The target is hydroxymethylglutaryl-CoA reductase (NADPH) 1 from Gemmatimonadaceae, possibly a single domain of it.

Target sequence: MFFQSMLKKLYTIGSLQATDDGFRFQLKNRLLPAKLLGVRRVAVDGRDVPLDGAELVTGDGRVLRPSDVSPATPLEFDLGETFDVRLRGAPLAPGPHAIAIEFSSEPFGALALDVEDTLAG

Starting nanobody (VHH) binder, numbered sequentially along the chain: QVQLQESGGGLVQPGGSLRLSCAASGSISNIIIIGWYRQVPGKERELVATISSNGQIQFADSARGRFTISRGNAKNTVYLQMNNLKPEDTAVYYCWSLTRNSGLDDTWGQGTQVTVSS

Backbone model:
């Protein structure tokens, strides 16, 4: 299905990086304009990552938390825009990781994508 | 269970206009978003314009200001009005829809050729 292949393209392959207290990756809208209404889940290798310490950093430098994004306060995600997604958690080993992201959007509703990305050693 | 039929393509001179139509049939009440993509040979299909079931309209940067998308009164036809056409607009234009039946599903039309002579 074309739409599912499009969703995977939101994830910037090669952007997975370790941070001092977790990891980060980039999403870039290469697909269709949308509004984000919420971040529902991020998982690495099948294990959920707590969202209470997560940050979304926009291309213009705004720092948002998942709790800042809701149907009442939607976040615009236009073509070409990027988010740097930062998550807290246990260190990831170098090598390939499965990353799953679930989010709510307008007009598409609940969406899920799964990709594989490699953490450089 | 949605079928899409495009029409309105053709040959036009630079600066000219064309109106593409997409007639949707079948389970059209399930359409969440409908619109237009285009494809130049050897390249991936790219967004042109979409309209959602609640009337929200989106354009690619290349189409903004020159193209207009609208739905007919019965919401079973989608139009793409293309003005001030340029040679780089030459492509096959596809109608595309995203529907919710038992899950999310998408459907393509057969495509209509638009050729803008240089």
């Amino acid at each position: 299905m074309f739409f599912q292949s499009m969703l995977k393209k939101l994830y910037t392959i090669g952007s997975l990086q370790a941070t001092d207290d977790g990891f980060r990756f980039q999403l870039k809208n290469r697909l269709l304009p949308a509004k984000l209404l919420g971040v529902r889940r991020v998982a690495v290798d099948g294990r959920d990552v707590p969202l209470d310490g997560a940050e979304l950093v926009t291309g213009d430098g705004r720092v948002l938390r998942p709790s800042d994004v809701s149907p009442a306060t939607p976040l615009e995600f236009d073509l070409g825009e990027t988010f740097d997604v930062r998550l807290r958690g246990a260190p990831l080993a170098p090598g390939p990781h499965a990353i799953a992201i679930e989010f709510s959007s307008e007009p598409f509703g609940a969406l899920a994508l799964d990709v594989e990305d490699t953490l450089a050693g | 269970q949605v079928q899409l039929q495009e029409s309105g393509g053709g040959l036009v001179q630079p600066g000219g206009s064309l109106r593409l139509s997409c007639a949707a049939s079948g389970s059209i009440s399930n359409i969440i978003i409908i619109g237009w993509y285009r494809q130049v040979p050897g390249k991936e299909r790219e967004l042109v314009a979409t309209i959602s079931s609640n009337g929200q309209i989106q354009f690619a940067d290349s189409a903004r200001g020159r193209f207009t998308i609208s739905r007919g009164n019965a919401k079973n036809t989608v139009y793409l009005q293309m003005n001030n056409l340029k040679p780089e607009d030459t492509a096959v234009y596809y109608c595309w829809s995203l529907t919710r039946n038992s899950g999310l599903d998408d459907t393509w039309g057969q495509g209509t050729q638009v050729t803008v002579s240089s």

All structures and binding effects described here come from computation rather than measurement.

## Candidate 1: D106G

Variant D106G has far lower predicted affinity for the target than the starting design, which remains the incumbent. The binder's Asp106, in CDR3, rests against target Met1 and Phe2 and forms a hydrogen bond with the Phe2 backbone. With glycine, the complex cannot be modeled reliably. Removing the side chain probably costs a polar anchor at the start of the target chain.

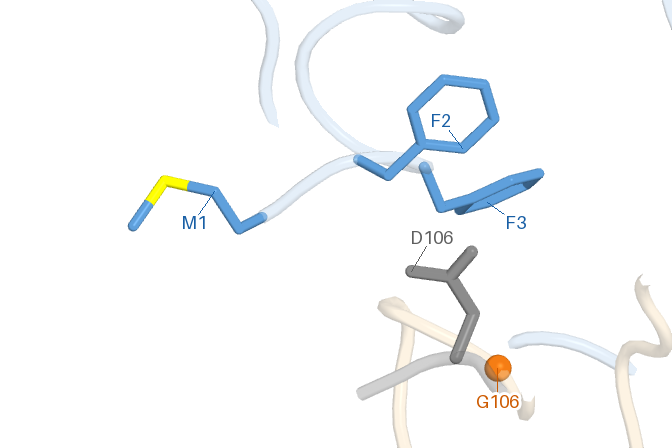
D106G is shown near target Met1, Phe2 and Phe3, with the old side chain in gray, the new in orange and target residues in blue. In every panel, a dashed line is a polar contact in that particular model; only those that persist from model to model count as bonds in the text.

## Candidate 2: I33M

For the I33M variant, the predicted strength of binding stays about the same, and the incumbent stands. In the binder's CDR1, Ile33 contacts target Phe108, while methionine reaches both Phe108 and Leu32. The longer, flexible side chain is compatible with these nonpolar neighbors, but its added reach brings no evident benefit.

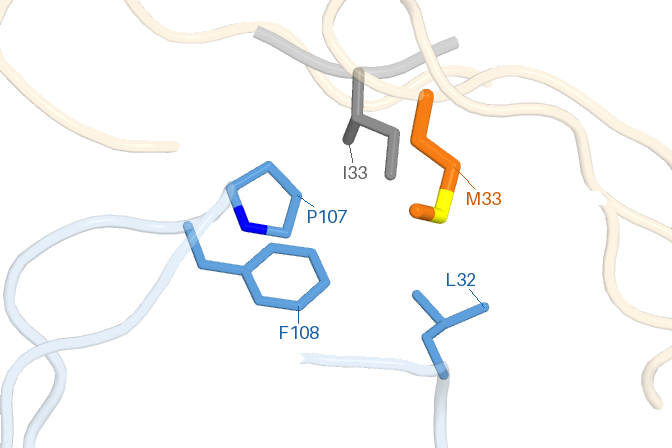
I33M is shown with target Leu32, Pro107 and Phe108.

## Candidate 3: S52Y and N54S

The modeled complex suggests that S52Y and N54S together tighten binding, and this candidate becomes the incumbent. Both changes lie in the binder's CDR2. Ser52 only grazes target Pro107, whereas Tyr52 lies against Pro33 and Pro107 and hydrogen-bonds to the Pro33 backbone. Asn54 brushes target Glu106, and Ser54 has no lasting contact. The binder's Trp96 also gains contact with target Met6.

Tyrosine is a plausible source of the gain, since aromatic rings fit well against prolines and its hydroxyl can bond to exposed backbone. Neither change is tested alone, however, so the credit belongs to the pair.

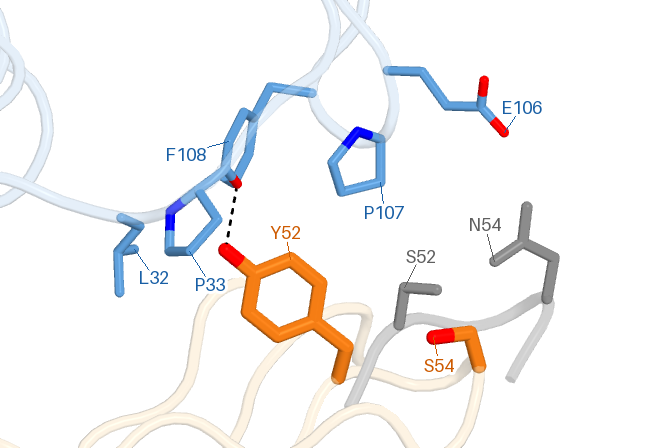
S52Y and N54S are shown with target Leu32, Pro33, Glu106, Pro107 and Phe108.

## Candidate 4: Q56K

Q56K has essentially no effect on predicted binding and is not kept. The binder's Gln56, in CDR2, makes only glancing contact with target Pro33. Lysine lies against that proline and forms a salt bridge with target Asp78. Such a pairing may repay little more than the cost of shedding water and restraining a flexible side chain.

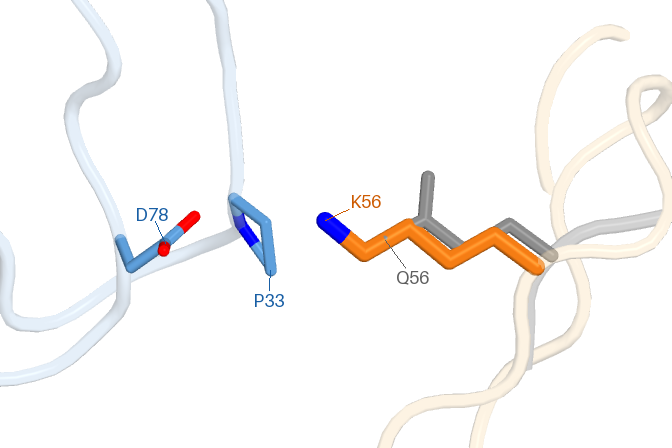
Q56K is shown with target Pro33 and Asp78.

## Candidate 5: D106L

With D106L present, the binder's hold on the target is expected to loosen sharply, so the change is dropped. In the incumbent, Asp106 contacts target Phe2 and hydrogen-bonds to the backbone of Phe2 and Phe3. The leucine variant yields no trustworthy binding arrangement. Leucine has similar size and might seem suited to the phenylalanines, but it cannot form those bonds, which suggests that filling the space is not enough.

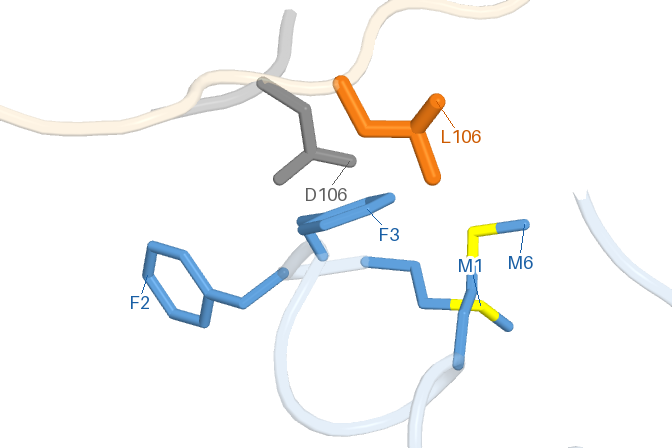
D106L is shown with target Met1, Phe2, Phe3 and Met6.

## Candidate 6: Y52H

When Y52H is tried, binding drops steeply according to the model, and the incumbent keeps its tyrosine. The binder's Tyr52 spans target Pro33 and Pro107 while bonding to the Pro33 backbone. With histidine, the binder's placement becomes uncertain. Although also aromatic and able to form hydrogen bonds, histidine is shorter and more polar, and may be unable to cover the prolines and reach the backbone at once.

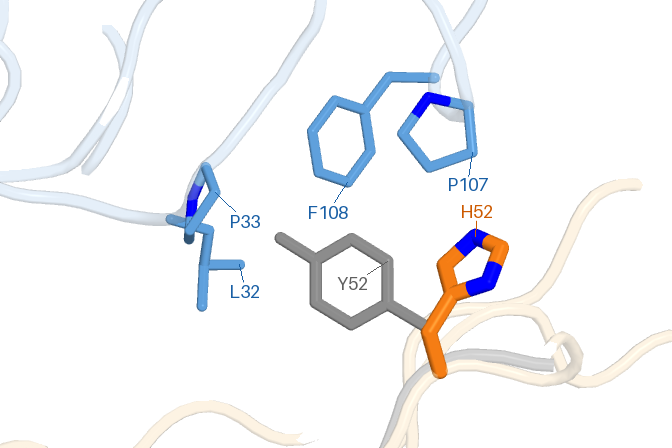
Y52H, overlaid on the earlier design's pose, is shown with target Leu32, Pro33, Pro107 and Phe108.

## Candidate 7: W96R and L104F

The variant carrying W96R and L104F has much lower predicted affinity than the incumbent, and neither change is kept. Both sit in the binder's CDR3, where Trp96 contacts target Phe2, Phe3, Met6 and Leu32, and Leu104 contacts target Phe3 and Phe108. No dependable complex emerges for the variant. Arginine would put a charge into a hydrophobic cluster, and phenylalanine could crowd the target's rings, but the two effects cannot be separated.

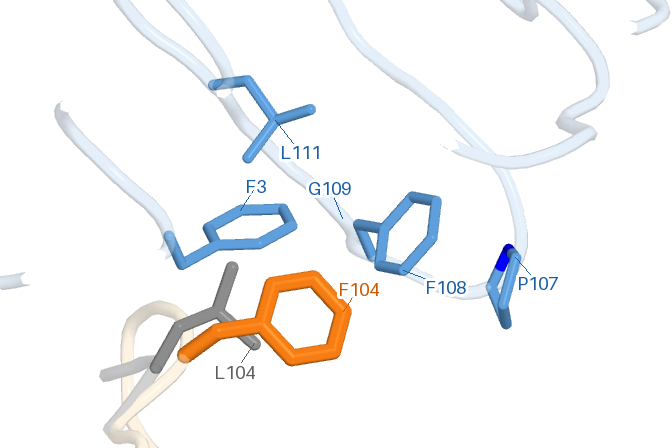
L104F, overlaid on the earlier design's pose, is shown with target Phe3, Pro107, Phe108, Gly109 and Leu111.

## Candidate 8: D106T

For the D106T variant, the computed strength of binding shrinks greatly, leaving the incumbent in place. Threonine replaces the binder aspartate that bonds to the backbone of target Phe2 and Phe3, and the bound geometry is again unresolved. These target residues lie at the start of a helix, where free backbone NH groups typically favor a negatively charged acceptor. A short, neutral hydroxyl appears to be a poor substitute.

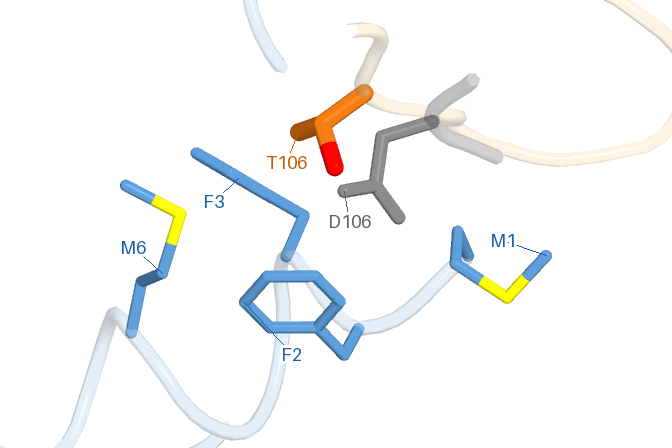
D106T is shown with target Met1, Phe2, Phe3 and Met6.

## Candidate 9: I33V

The modeled complex suggests that I33V tightens binding relative to the incumbent, and the change is carried forward. The binder's Ile33 now sits against target Leu32 and Phe108, which the smaller valine touches only lightly. Meanwhile, Leu47 of the binder's framework gains contact with target Leu32. Since the longer methionine offered no advantage, less bulk here may let neighboring residues settle more closely, although the contacts do not establish this.

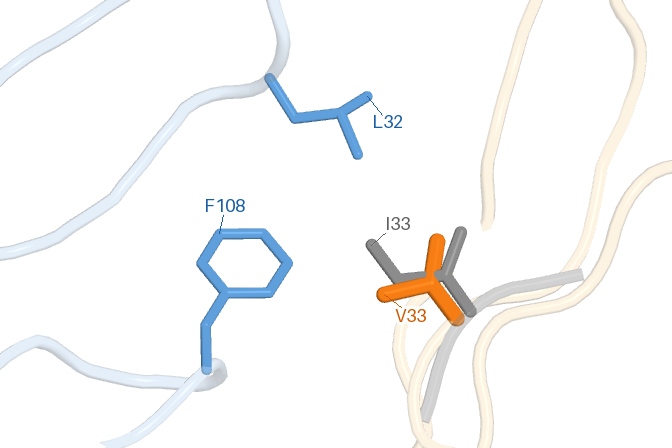
I33V is shown with target Leu32 and Phe108.

## Candidate 10: Y52R and D106E

Y52R combined with D106E is predicted to be strongly unfavorable, and both changes are discarded. Like the tyrosine it replaces, the binder's Arg52 contacts target Pro107 and bonds to the Pro33 backbone. Glu106 retains the aspartate's contacts with target Met1 and Phe2, including the backbone bond, and extends both contact and bonding to Phe3. Elsewhere, the binder's Trp96 loses target Phe2.

These largely preserved contacts do not explain so large a decline. The longer side chains may displace the hydrophobic center of the interface, but neither change can be singled out.

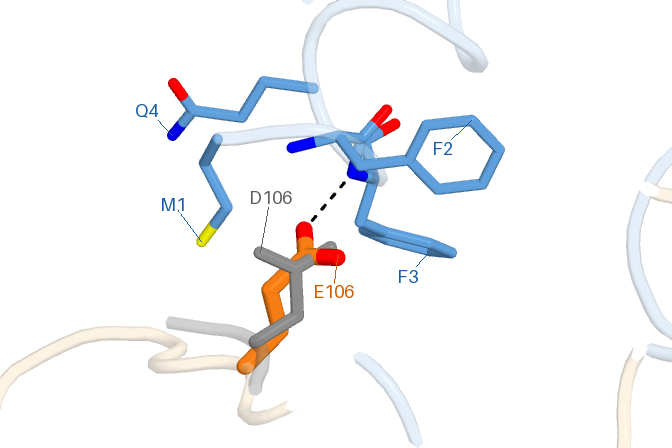
D106E is shown with target Met1, Phe2, Phe3 and Gln4.

## Candidate 11: N30R

With N30R present, the binder's hold on the target is expected to stay much as it is, and the incumbent is retained. Neither asparagine nor arginine at this CDR1 position makes persistent contact with the target, so the added charge apparently finds no partner.

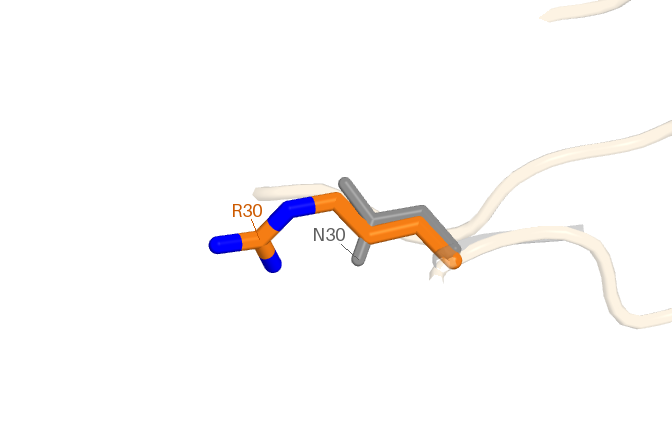
N30R is shown with no target residue close enough to be drawn.

## Candidate 12: L98Q

When L98Q is tried, modeled binding falls heavily, and the change is not adopted. The binder's Leu98, in CDR3, lies against target Phe3 and Phe108. The glutamine variant cannot be positioned on the target with confidence. A polar amide beside these rings would probably give up its bonds to water without replacing leucine's hydrophobic contact.

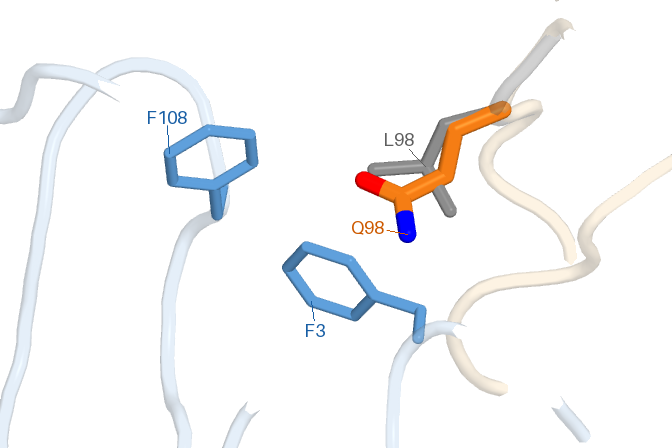
L98Q, overlaid on the earlier design's pose, is shown with target Phe3 and Phe108.

## Candidate 13: Q58I

Variant Q58I has higher predicted affinity than the incumbent and takes its place. Both glutamine and isoleucine at this position in the binder's CDR2 contact target Pro33, and the binder's Tyr52 now also reaches target Leu32. The benefit may come from presenting a nonpolar side chain, rather than an amide, to the hydrocarbon ring of the proline.

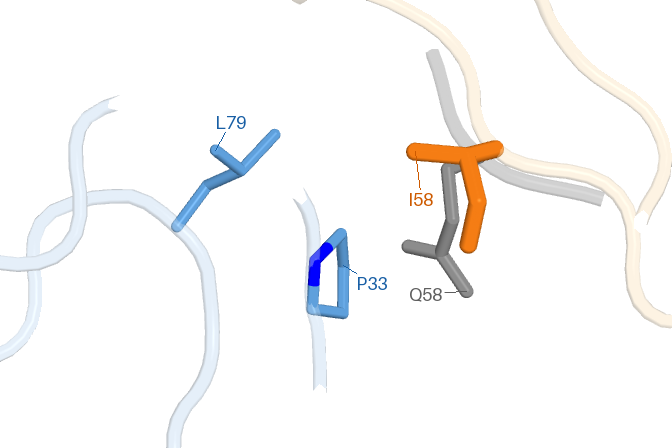
Q58I is shown with target Pro33 and Leu79.

## Candidate 14: Y52E

For the Y52E variant, the predicted strength of binding shrinks drastically, so tyrosine stays. The binder's Tyr52 covers target Leu32 and Pro107 and bonds to the Pro33 backbone, whereas glutamate merely skims Pro33. Target Leu32 also gains the binder's Val33 as a contact but loses its Leu47. Glutamate has no ring and normally cannot donate a hydrogen bond to a backbone carbonyl, so it probably fills neither of tyrosine's roles.

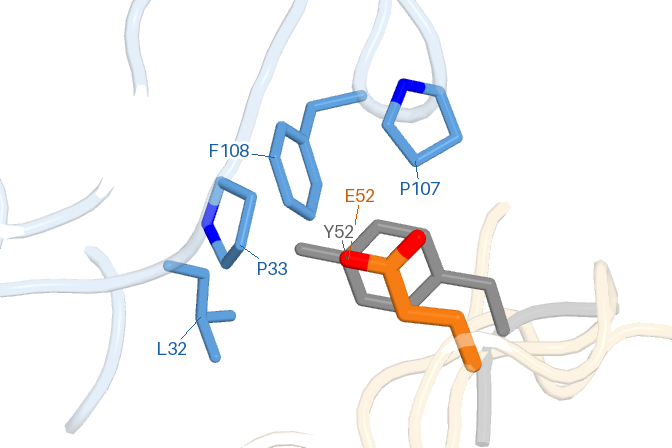
Y52E is shown with target Leu32, Pro33, Pro107 and Phe108.

## Candidate 15: T99S

The modeled complex suggests that T99S leaves binding about the same, and the incumbent is unchanged. Although position 99 follows Leu98 in the binder's CDR3, neither threonine nor serine engages the target consistently. Removing a methyl group there appears to matter little.

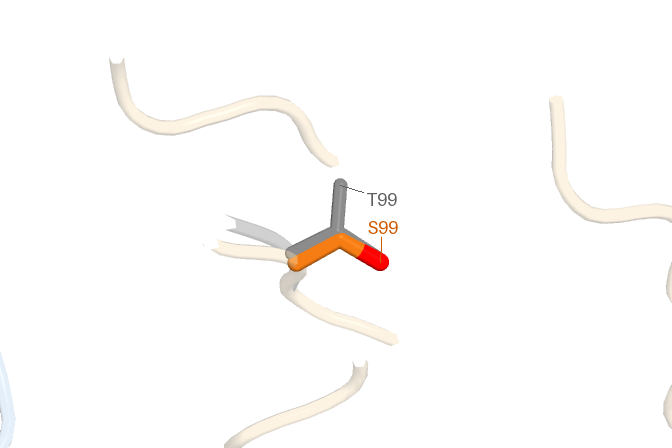
T99S is shown with no target residue near enough to appear.

## Candidate 16: I58A and T99A

I58A together with T99A has little net effect on predicted binding, and the pair is not kept. The binder's Ala58 preserves isoleucine's contact with target Pro33, while position 99 still lacks a stable contact. Elsewhere in the binder, Val33 and Leu104 gain target Phe108, and Thr50 gains target Leu32 as Tyr52 loses it. Nonpolar character may matter more than size at position 58, though the second change and the shifted contacts leave this uncertain.

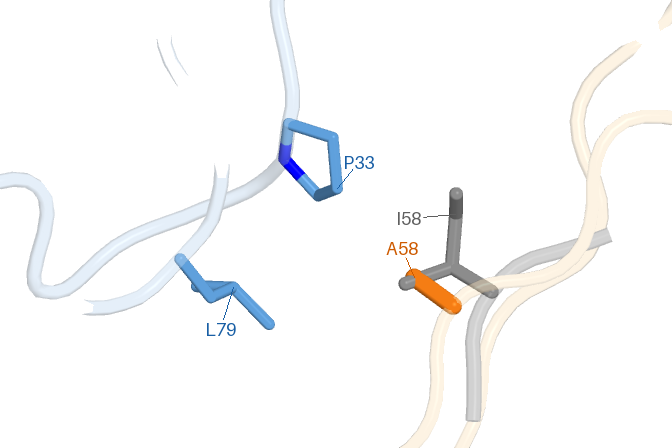
I58A is shown with target Pro33 and Leu79.

## Overall design and target preferences

The best design is candidate 13, which carries I33V, S52Y, N54S and Q58I. Its predicted binding is far better than that of the starting design, and its interface is modeled with confidence.

Final sequence: QVQLQESGGGLVQPGGSLRLSCAASGSISNIIVIGWYRQVPGKERELVATIYSSGQIIFADSARGRFTISRGNAKNTVYLQMNNLKPEDTAVYYCWSLTRNSGLDDTWGQGTQVTVSS

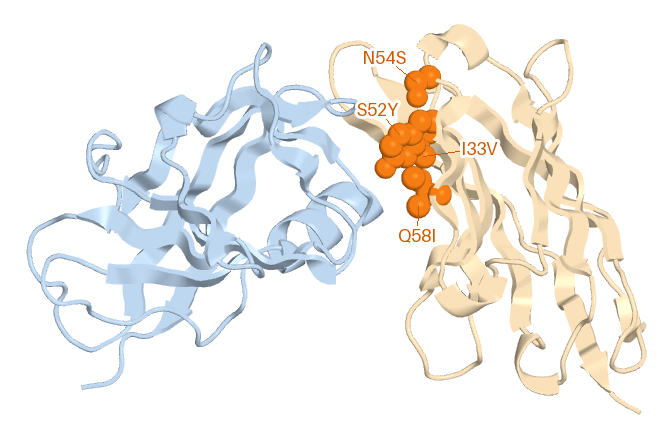
The whole final complex is shown with the target in pale blue, the binder in pale orange and the side chains that differ from the start as orange spheres.

The predictions favor a hydrophobic surface over target Phe2, Phe3, Leu32 and Phe108. The binder supplies it through Trp96, Leu98 and Leu104 in CDR3, Ile32 in CDR1, and Tyr37, Leu47 and Trp108 in the framework. Around it, the binder's Glu44 forms a salt bridge with target Lys9, and its Arg100 bonds to the backbone of target Pro107 and Phe108. Of these binder residues, only Leu98 is tested alone.

Two further binder positions combine close fit with backbone hydrogen bonding. Position 106 favors aspartate at the start of the target's Phe2 helix, and position 52 favors tyrosine among target Leu32, Pro33 and Pro107. Nearby, the predictions prefer a compact valine at binder position 33 and a nonpolar residue at 58. The changes tried at binder positions 30, 56 and 99 make little difference, even when a salt bridge is added.

The predictions argue against glycine, leucine or threonine at binder position 106, histidine or glutamate at 52, and a polar amide at 98. They also disfavor W96R with L104F and Y52R with D106E, each judged only as a pair.